A serine near the end of a helix, just before the chain turns through a glycine, stood out at this binding site, because the starting nanobody's hydrogen bonds converged on it from both CDR1 and CDR3. It belongs to the target, an XRE family transcriptional regulator from Bifidobacteriaceae, of which this sequence may be a single domain. All the complexes described here were computer models, and every binding outcome was predicted from them rather than measured.

The target: MSNLDYNLPEPTKAQLEYARYLSRFQAPRERRTLFARTESDIAAAFREETANHSWNADDLASQAGIDPRFADALLQRGEAPIEAVFSAADALGIDIAALPLSSLGNTR

The starting nanobody: QVQLVESGGALVQPGGSLRLSCAASGFTSSIKSVRWYRQAPGKEREWVAGMHVPSGTTSYEDSVKGRFTISRDDARNTVYLQMNSLKPEDTAVYYCNVYAGRNYWGQGTQVTVSS

In silico complex, binder last:
């Protein structure tokens, strides 16, 4: 249920997809500083900024040039190889000031 | 019109090297990322390497780390994949992907690693 303005009907799937398409051509957003104490802090911040860009996980992967699986893991759990975290942060306009030690290179 | 043209695929012996090129032309929007994918017979297409263009940050699939290097020549608008220490399991069609408001794909170039 939306915070409804009854003069604004729910958008169709096609309208949402077109809005997402247009969002891919927008200028970069203002930068945000992240101090992440946990991987949950990473996930929360990255989800918020991805939503602010009107992107889904596949859009994040495309913007950042990373594996879509890393984009999914990053948004769900804050878990990705450190290089993918920085690539996604750069695409979202996030300046990483601190990361938890668990984020540093502990990948297979 | 936008064009991506891959080249450099060849037949090589295990341990050999190849450099793939992806020449990009006709883009009117800024390029945000470049990626290489590959697809082996009977397998799904998989991501191999990528670069976030504004920052230059790169990342690689685990099986190619230390062997493959993605790079870009801004002046020539060309993306490269340097592939060293090639193995038979690297045999695939390699695809260039460029994101500039939407994803653009090249036609693919065949790499075959066989003794």
């Amino acid at each position: 249920m939306s915070n409804l303005d009854y003069n604004l009907p729910e958008p169709t799937k096609a309208q949402l997809e077109y809005a997402r398409y247009l969002s891919r051509f927008q200028a970069p957003r203002e930068r945000r500083t992240l101090f992440a104490r946990t991987e949950s802090d990473i996930a929360a911040a990255f989800r918020e900024e991805t939503a602010n860009h009107s992107w889904n996980a596949d859009d994040l992967a495309s913007q950042a040039g990373i594996d879509p699986r890393f984009a999914d893991a990053l948004l769900q759990r804050g878990e990705a190889p450190i290089e993918a975290v920085f690539s996604a942060a750069d695409a979202l306009g996030i300046d990483i000031a601190a990361l938890p030690l668990s984020s540093l290179g502990n990948t297979r | 019109q936008v064009q991506l043209v891959e080249s450099g695929g060849a037949l090589v012996q295990p341990g050999g090297s190849l450099r793939l090129s992806c020449a990009a032309s006709g883009f009117t929007s800024s390029i945000k990322s470049v990626r290489w994918y590959r697809q082996a017979p009977g397998k799904e297409r998989e991501w191999v390497a990528g670069m976030h263009v504004p920052s230059g940050t790169t990342s690689y699939e685990d099986s190619v780390k230390g062997r493959f290097t993605i790079s870009r020549d801004d002046a020539r608008n060309t993306v490269y994949l340097q592939m060293n220490s090639l193995k038979p399991e690297d045999t695939a069609v390699y695809y260039c992907n460029v994101y500039a408001g939407r994803n653009y794909w090249g036609q693919g170039t065949q790499v075959t690693v066989s003794s």

Residues are numbered sequentially along each chain, not by an antibody scheme. The serine is the target's S62, and it made hydrogen bonds with the binder's S33, R35 and N103, while Y99 packed alongside. The binder's framework residue W47 lay against the target's I66, D67 and F70. CDR2 faced a helical stretch of the target that includes E83, S87, D90 and A91. Each mutant carried one edit and was compared with the template, the best design up to that point.

Y99N, in CDR3, was predicted to be strongly deleterious. The tyrosine had packed against the target's R24, S62 and Q63, and with asparagine in its place the complex could not be modelled with confidence. Asparagine is polar but much shorter, so it probably could not cover the surface that the ring had.

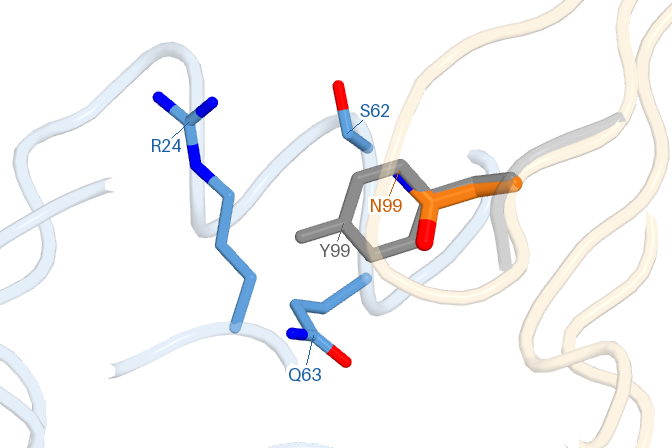
Y99N laid onto the template's pose beside the target's R24, S62 and Q63, with the old side chain in gray, the new one in orange and target residues in blue. Throughout, dashed lines are the polar contacts of just the one model drawn; the text counts only contacts that most of the models share.

G101Q, further along CDR3, left predicted affinity about the same. The glycine had only grazed the target's R24 and F25, and the glutamine formed no lasting contact. The position seemed to have room for a side chain but little to offer it. The template stayed as it was.

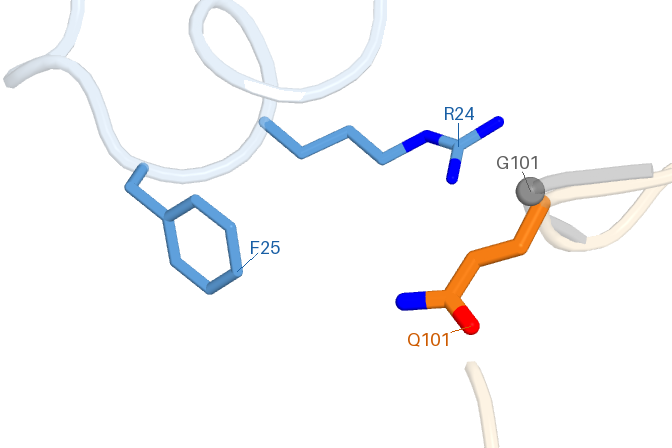
G101Q near the target's R24 and F25.

With H52T, in CDR2, the modelled interface deteriorated sharply. The histidine had rested on the target's A64, D90 and A91, linking the end of the S62 helix to the D90 helix. The mutant gave no reliable binding pose, perhaps because a short, branched threonine could not span that gap.

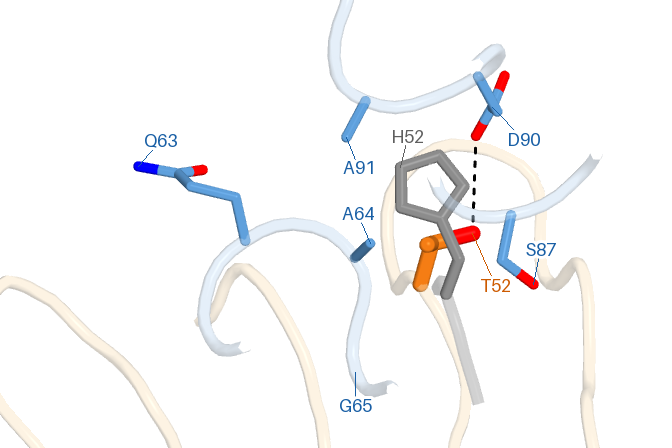
H52T with the target's A64, S87, D90 and A91.

Y99I brought a large decrease in predicted affinity. The tyrosine's packing on the target's R24, S62 and Q63 gave way to an uncertain pose. Isoleucine is hydrophobic, but it has no flat face, no hydroxyl and less reach, which suggests that a greasy side chain alone was not enough for this polar patch.

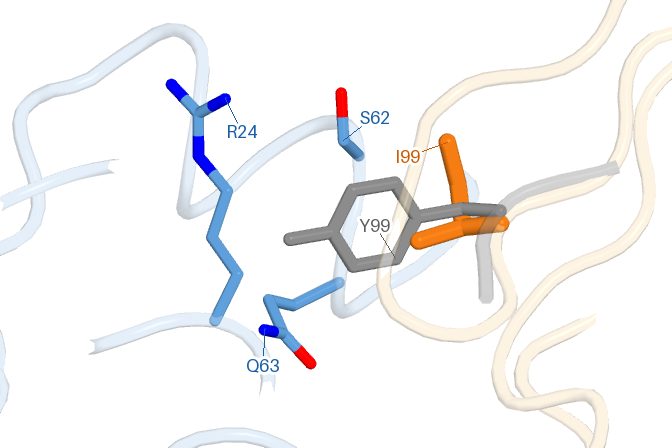
Y99I overlaid on the template's pose, next to the target's R24, S62 and Q63.

K32T, in CDR1, was predicted to be neutral. The lysine had just brushed the target's Q63, whereas the threonine packed against it. Neither that closer contact nor the loss of a positive charge made an appreciable difference, and the template kept its lysine.

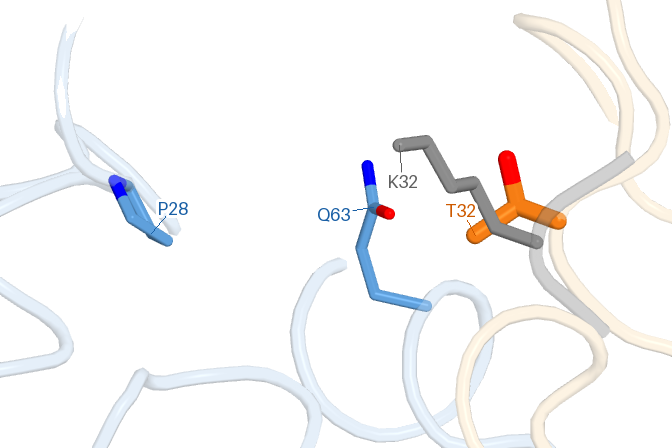
K32T beside the target's Q63 and P28.

S59P, in CDR2, was expected to hurt badly. The binder's serine had packed on the target's E83, and the proline version had no well-defined binding mode. Proline removes a backbone NH and restricts the chain's angles, so the cause may have been distortion of the strand leaving CDR2 as much as the loss of a small contact.

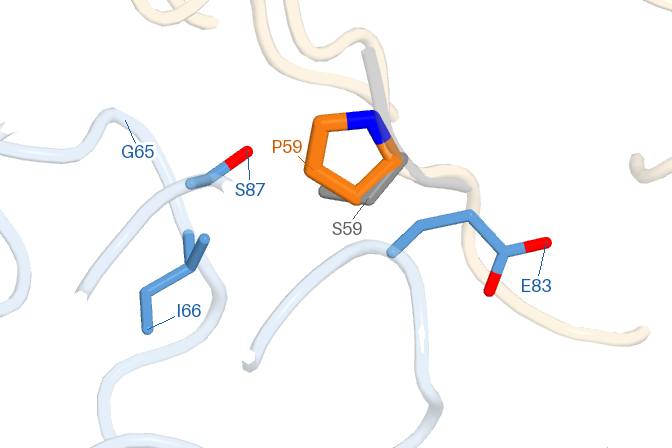
S59P placed on the template's pose, with the target's G65, I66, E83 and S87.

Predicted affinity fell steeply with S33E. This CDR1 serine had made a hydrogen bond to the backbone of the target's S62, and the mutant could not be placed convincingly. Near a helix end, backbone carbonyls are exposed and suit a hydrogen bond donor. Glutamate is normally unable to donate, and it probably added unwelcome bulk and negative charge too.

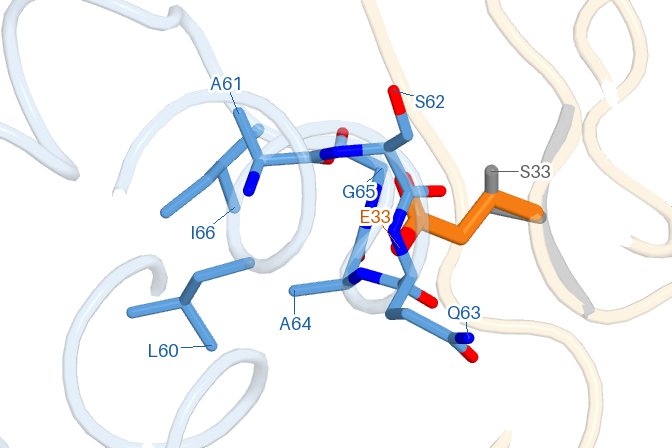
S33E superimposed on the template's pose, against the target's stretch from L60 to I66.

S33A was also predicted to be highly deleterious. Alanine cannot make the serine's bond to the target's S62 backbone, and again no trustworthy pose emerged. Since this edit removes only the hydroxyl and adds neither bulk nor charge, it pointed to the hydrogen bond as what both substitutions lacked.

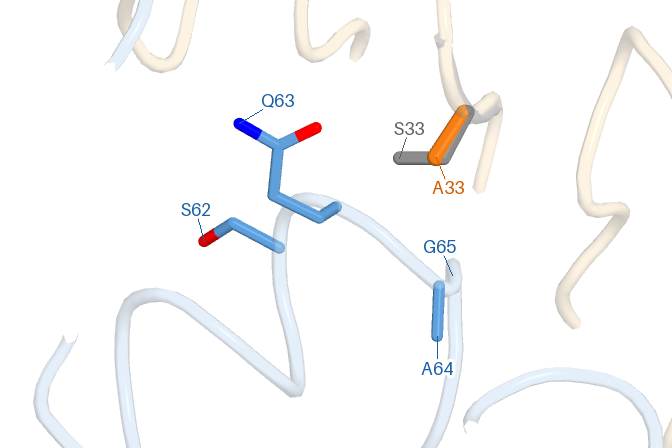
S33A on the template's pose, facing the target's S62, Q63, A64 and G65.

H52S decreased predicted affinity, though less severely than the threonine had. The histidine's packing on the target's A64, D90 and A91 was again replaced by a doubtful pose. Serine, too, was probably too short to link the helices. The contacts do not explain why it cost less.

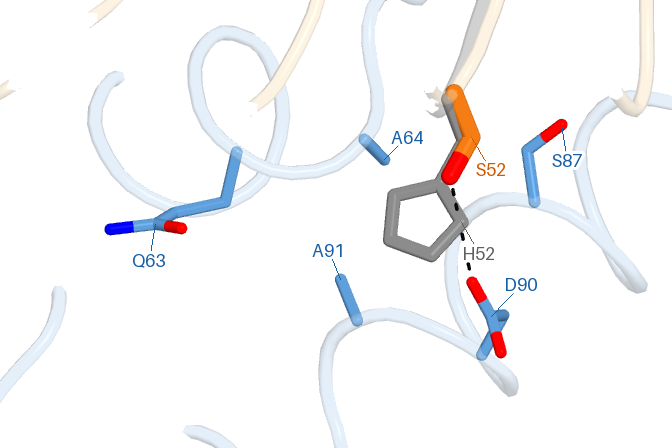
H52S near the target's A64, D90 and A91.

The modelled interface deteriorated greatly with Y99S. Serine kept a hydroxyl but lacked the ring that had lain on the target's R24, S62 and Q63, and the binder's placement became uncertain. Taken with asparagine and isoleucine, this suggested a need for tyrosine's size and shape, although no other aromatic residue was tried here.

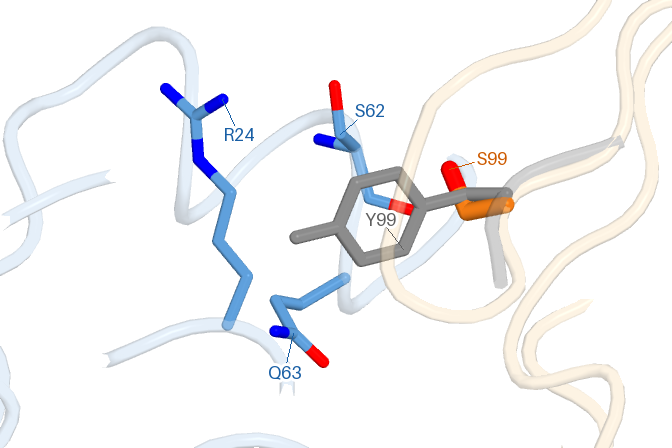
Y99S set into the template's pose by the target's R24, S62 and Q63.

N103D, in CDR3, was expected neither to help nor to hurt. The aspartate made a hydrogen bond to the target's S62, just as the asparagine had. The two are nearly the same shape, and each has an oxygen that can accept a bond from a serine hydroxyl, which may be why the charge mattered little. The edit was not carried forward.

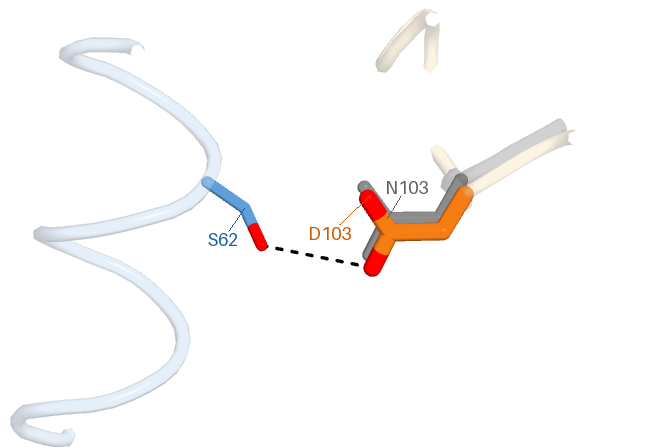
N103D with the target's S62.

H52F caused a large drop in predicted affinity. Phenylalanine offered a ring like the one that had packed on the target's A64, D90 and A91, yet it yielded no dependable pose. It is bulkier than histidine and wholly nonpolar, plausibly a poor match for a spot bordered by an aspartate and exposed backbone.

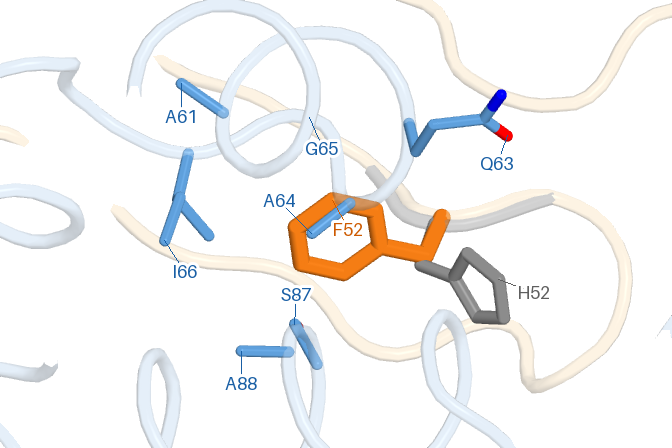
H52F laid over the template's pose among the target's Q63, A64, G65, I66 and S87.

H52R was predicted to be beneficial. The arginine kept the packing on the target's A64, D90 and A91 and extended it to S87. It also formed a salt bridge with D90 and a hydrogen bond to the backbone of Q63. Its long stem and broad, positive tip seemed well suited to tying the two helices together. The binder's T57 lost its own hydrogen bond to D90, but the exchange was favorable overall, and this mutant became the template.

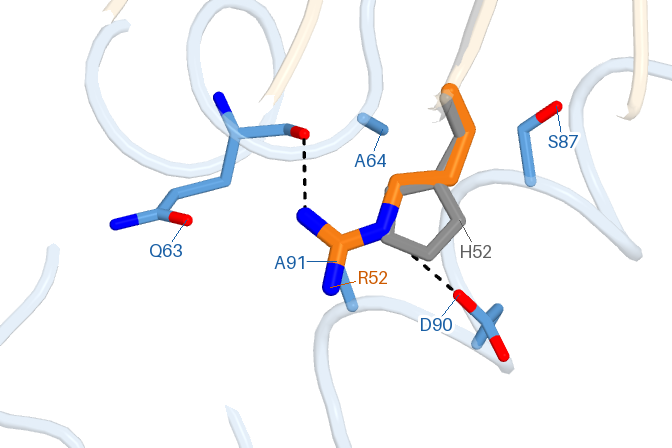
H52R with the target's Q63, A64, S87, D90 and A91.

S33A, repeated on the new template, was again expected to hurt severely. Without the serine's hydrogen bond to the target's S62 backbone, the model settled on no convincing arrangement. The binder's R52, despite bonding to the neighboring Q63, evidently could not make up for the missing hydroxyl.

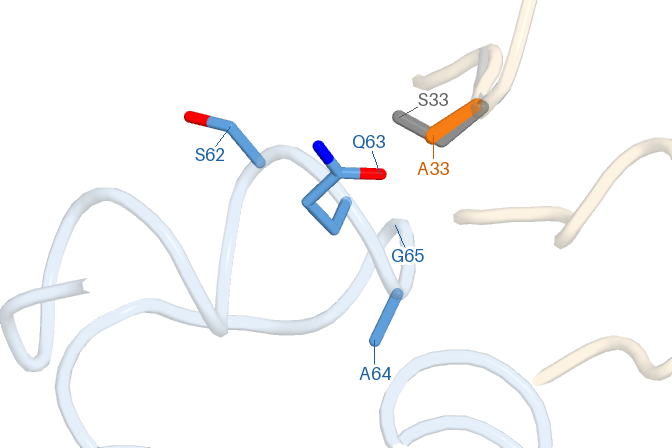
S33A overlaid on the R52 template's pose, beside the target's S62, Q63, A64 and G65.

R52K lowered predicted affinity dramatically. The arginine had engaged both the target's D90 and the backbone of Q63, while the lysine gave no reliable pose. Positive charge alone was therefore insufficient. Lysine is shorter and ends in a single amino group, which probably cannot serve both partners as a flat guanidinium can.

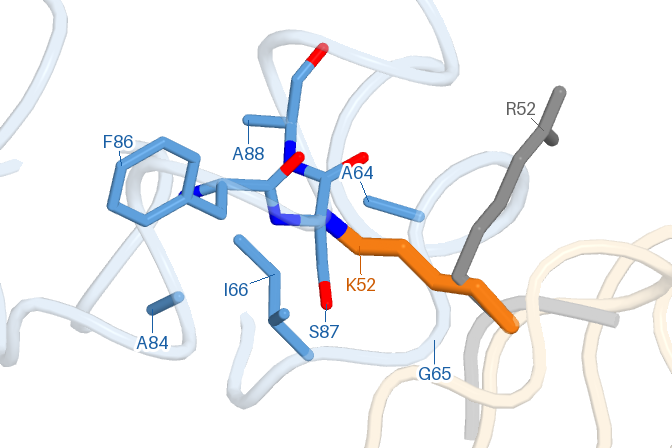
R52K placed on the template's pose near the target's A64, G65, I66, F86 and S87.

With T57I, in CDR2, the modelled interface improved. In the template, the threonine packed on the target's E83 and S87 but no longer bonded to D90. Isoleucine kept that packing and reached F86 as well. It has the same branched base as threonine, so the edit appeared to trade a now dispensable hydroxyl for hydrophobic contact with an aromatic ring. The template now carried H52R/T57I.

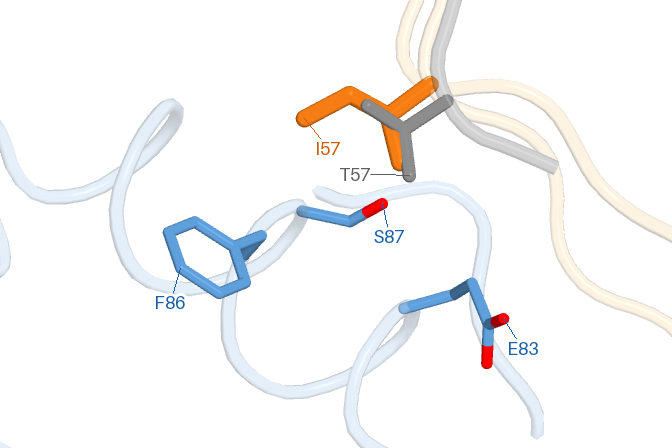
T57I beside the target's E83, F86 and S87.

R52W was predicted to be very deleterious. Tryptophan could not reproduce the salt bridge to the target's D90, and the mutant's binding mode was unresolved. Its indole can donate a hydrogen bond, but the large, rigid ring probably fitted poorly where arginine had reached between the target's A64, S87 and A91.

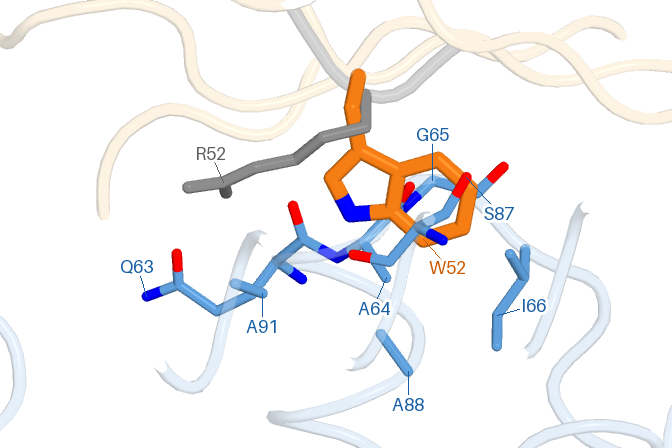
R52W superimposed on the template's pose, with the target's Q63, A64, S87 and A91.

Predicted affinity decreased with K32G. Glycine, like the lysine, made only glancing contact with the target's Q63, and the binder's Y99 even gained a hydrogen bond to that residue, so the contacts do not account for the loss. Since threonine had been tolerated, one possibility is that glycine made CDR1 too flexible next to S33.

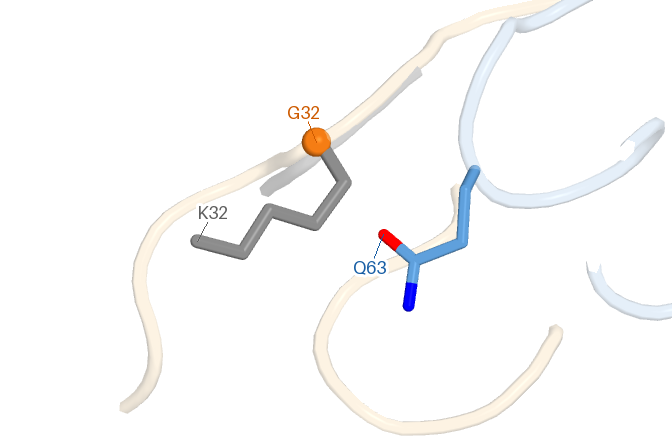
K32G near the target's Q63.

The best design overall was H52R/T57I, whose modelled interface was confident and greatly improved over the start.

Its sequence: QVQLVESGGALVQPGGSLRLSCAASGFTSSIKSVRWYRQAPGKEREWVAGMRVPSGITSYEDSVKGRFTISRDDARNTVYLQMNSLKPEDTAVYYCNVYAGRNYWGQGTQVTVSS

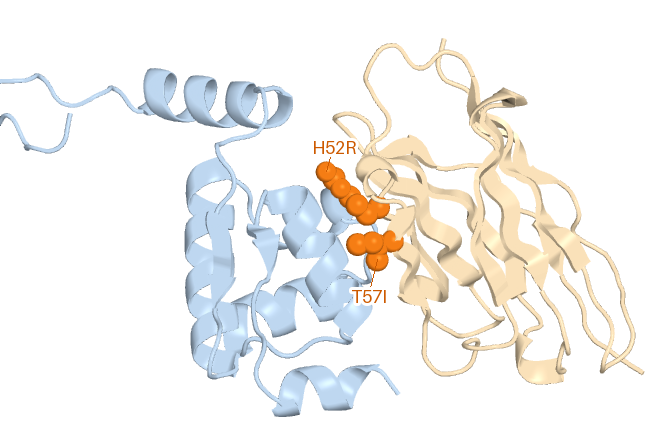
The final complex, with the target in pale blue, the binder in pale orange and the side chains changed by H52R/T57I as orange spheres.

The predictions favored a binder that holds the end of the target's S62 helix and ties it to the helix carrying D90. On the S62 side, that meant a small hydrogen bond donor at binder position 33, where serine bonded to the backbone, and the broad ring of Y99 lying over the target's S62 and Q63. Position 103 could reach S62 with either asparagine or aspartate. On the D90 side, the preference was for arginine at binder position 52, pairing with the acid while bonding to the Q63 backbone. With that arginine in place, hydrophobic isoleucine at 57 suited the target's F86.

Other binder residues contributed contacts in the final model but were never varied. R35 bonded to the target's S62 and the backbone of I66, W47 packed on I66, D67 and F70, S55 rested on D90, and the framework's D62 formed a salt bridge with the target's R108.

The models argued against removing the hydroxyl at binder position 33, shrinking Y99, or putting proline at 59 or glycine at 32. At 52 they disfavored short side chains, large hydrophobic rings and even lysine. Threonine at 32 and glutamine at 101, on the edge of the interface, were tolerated but brought no predicted gain.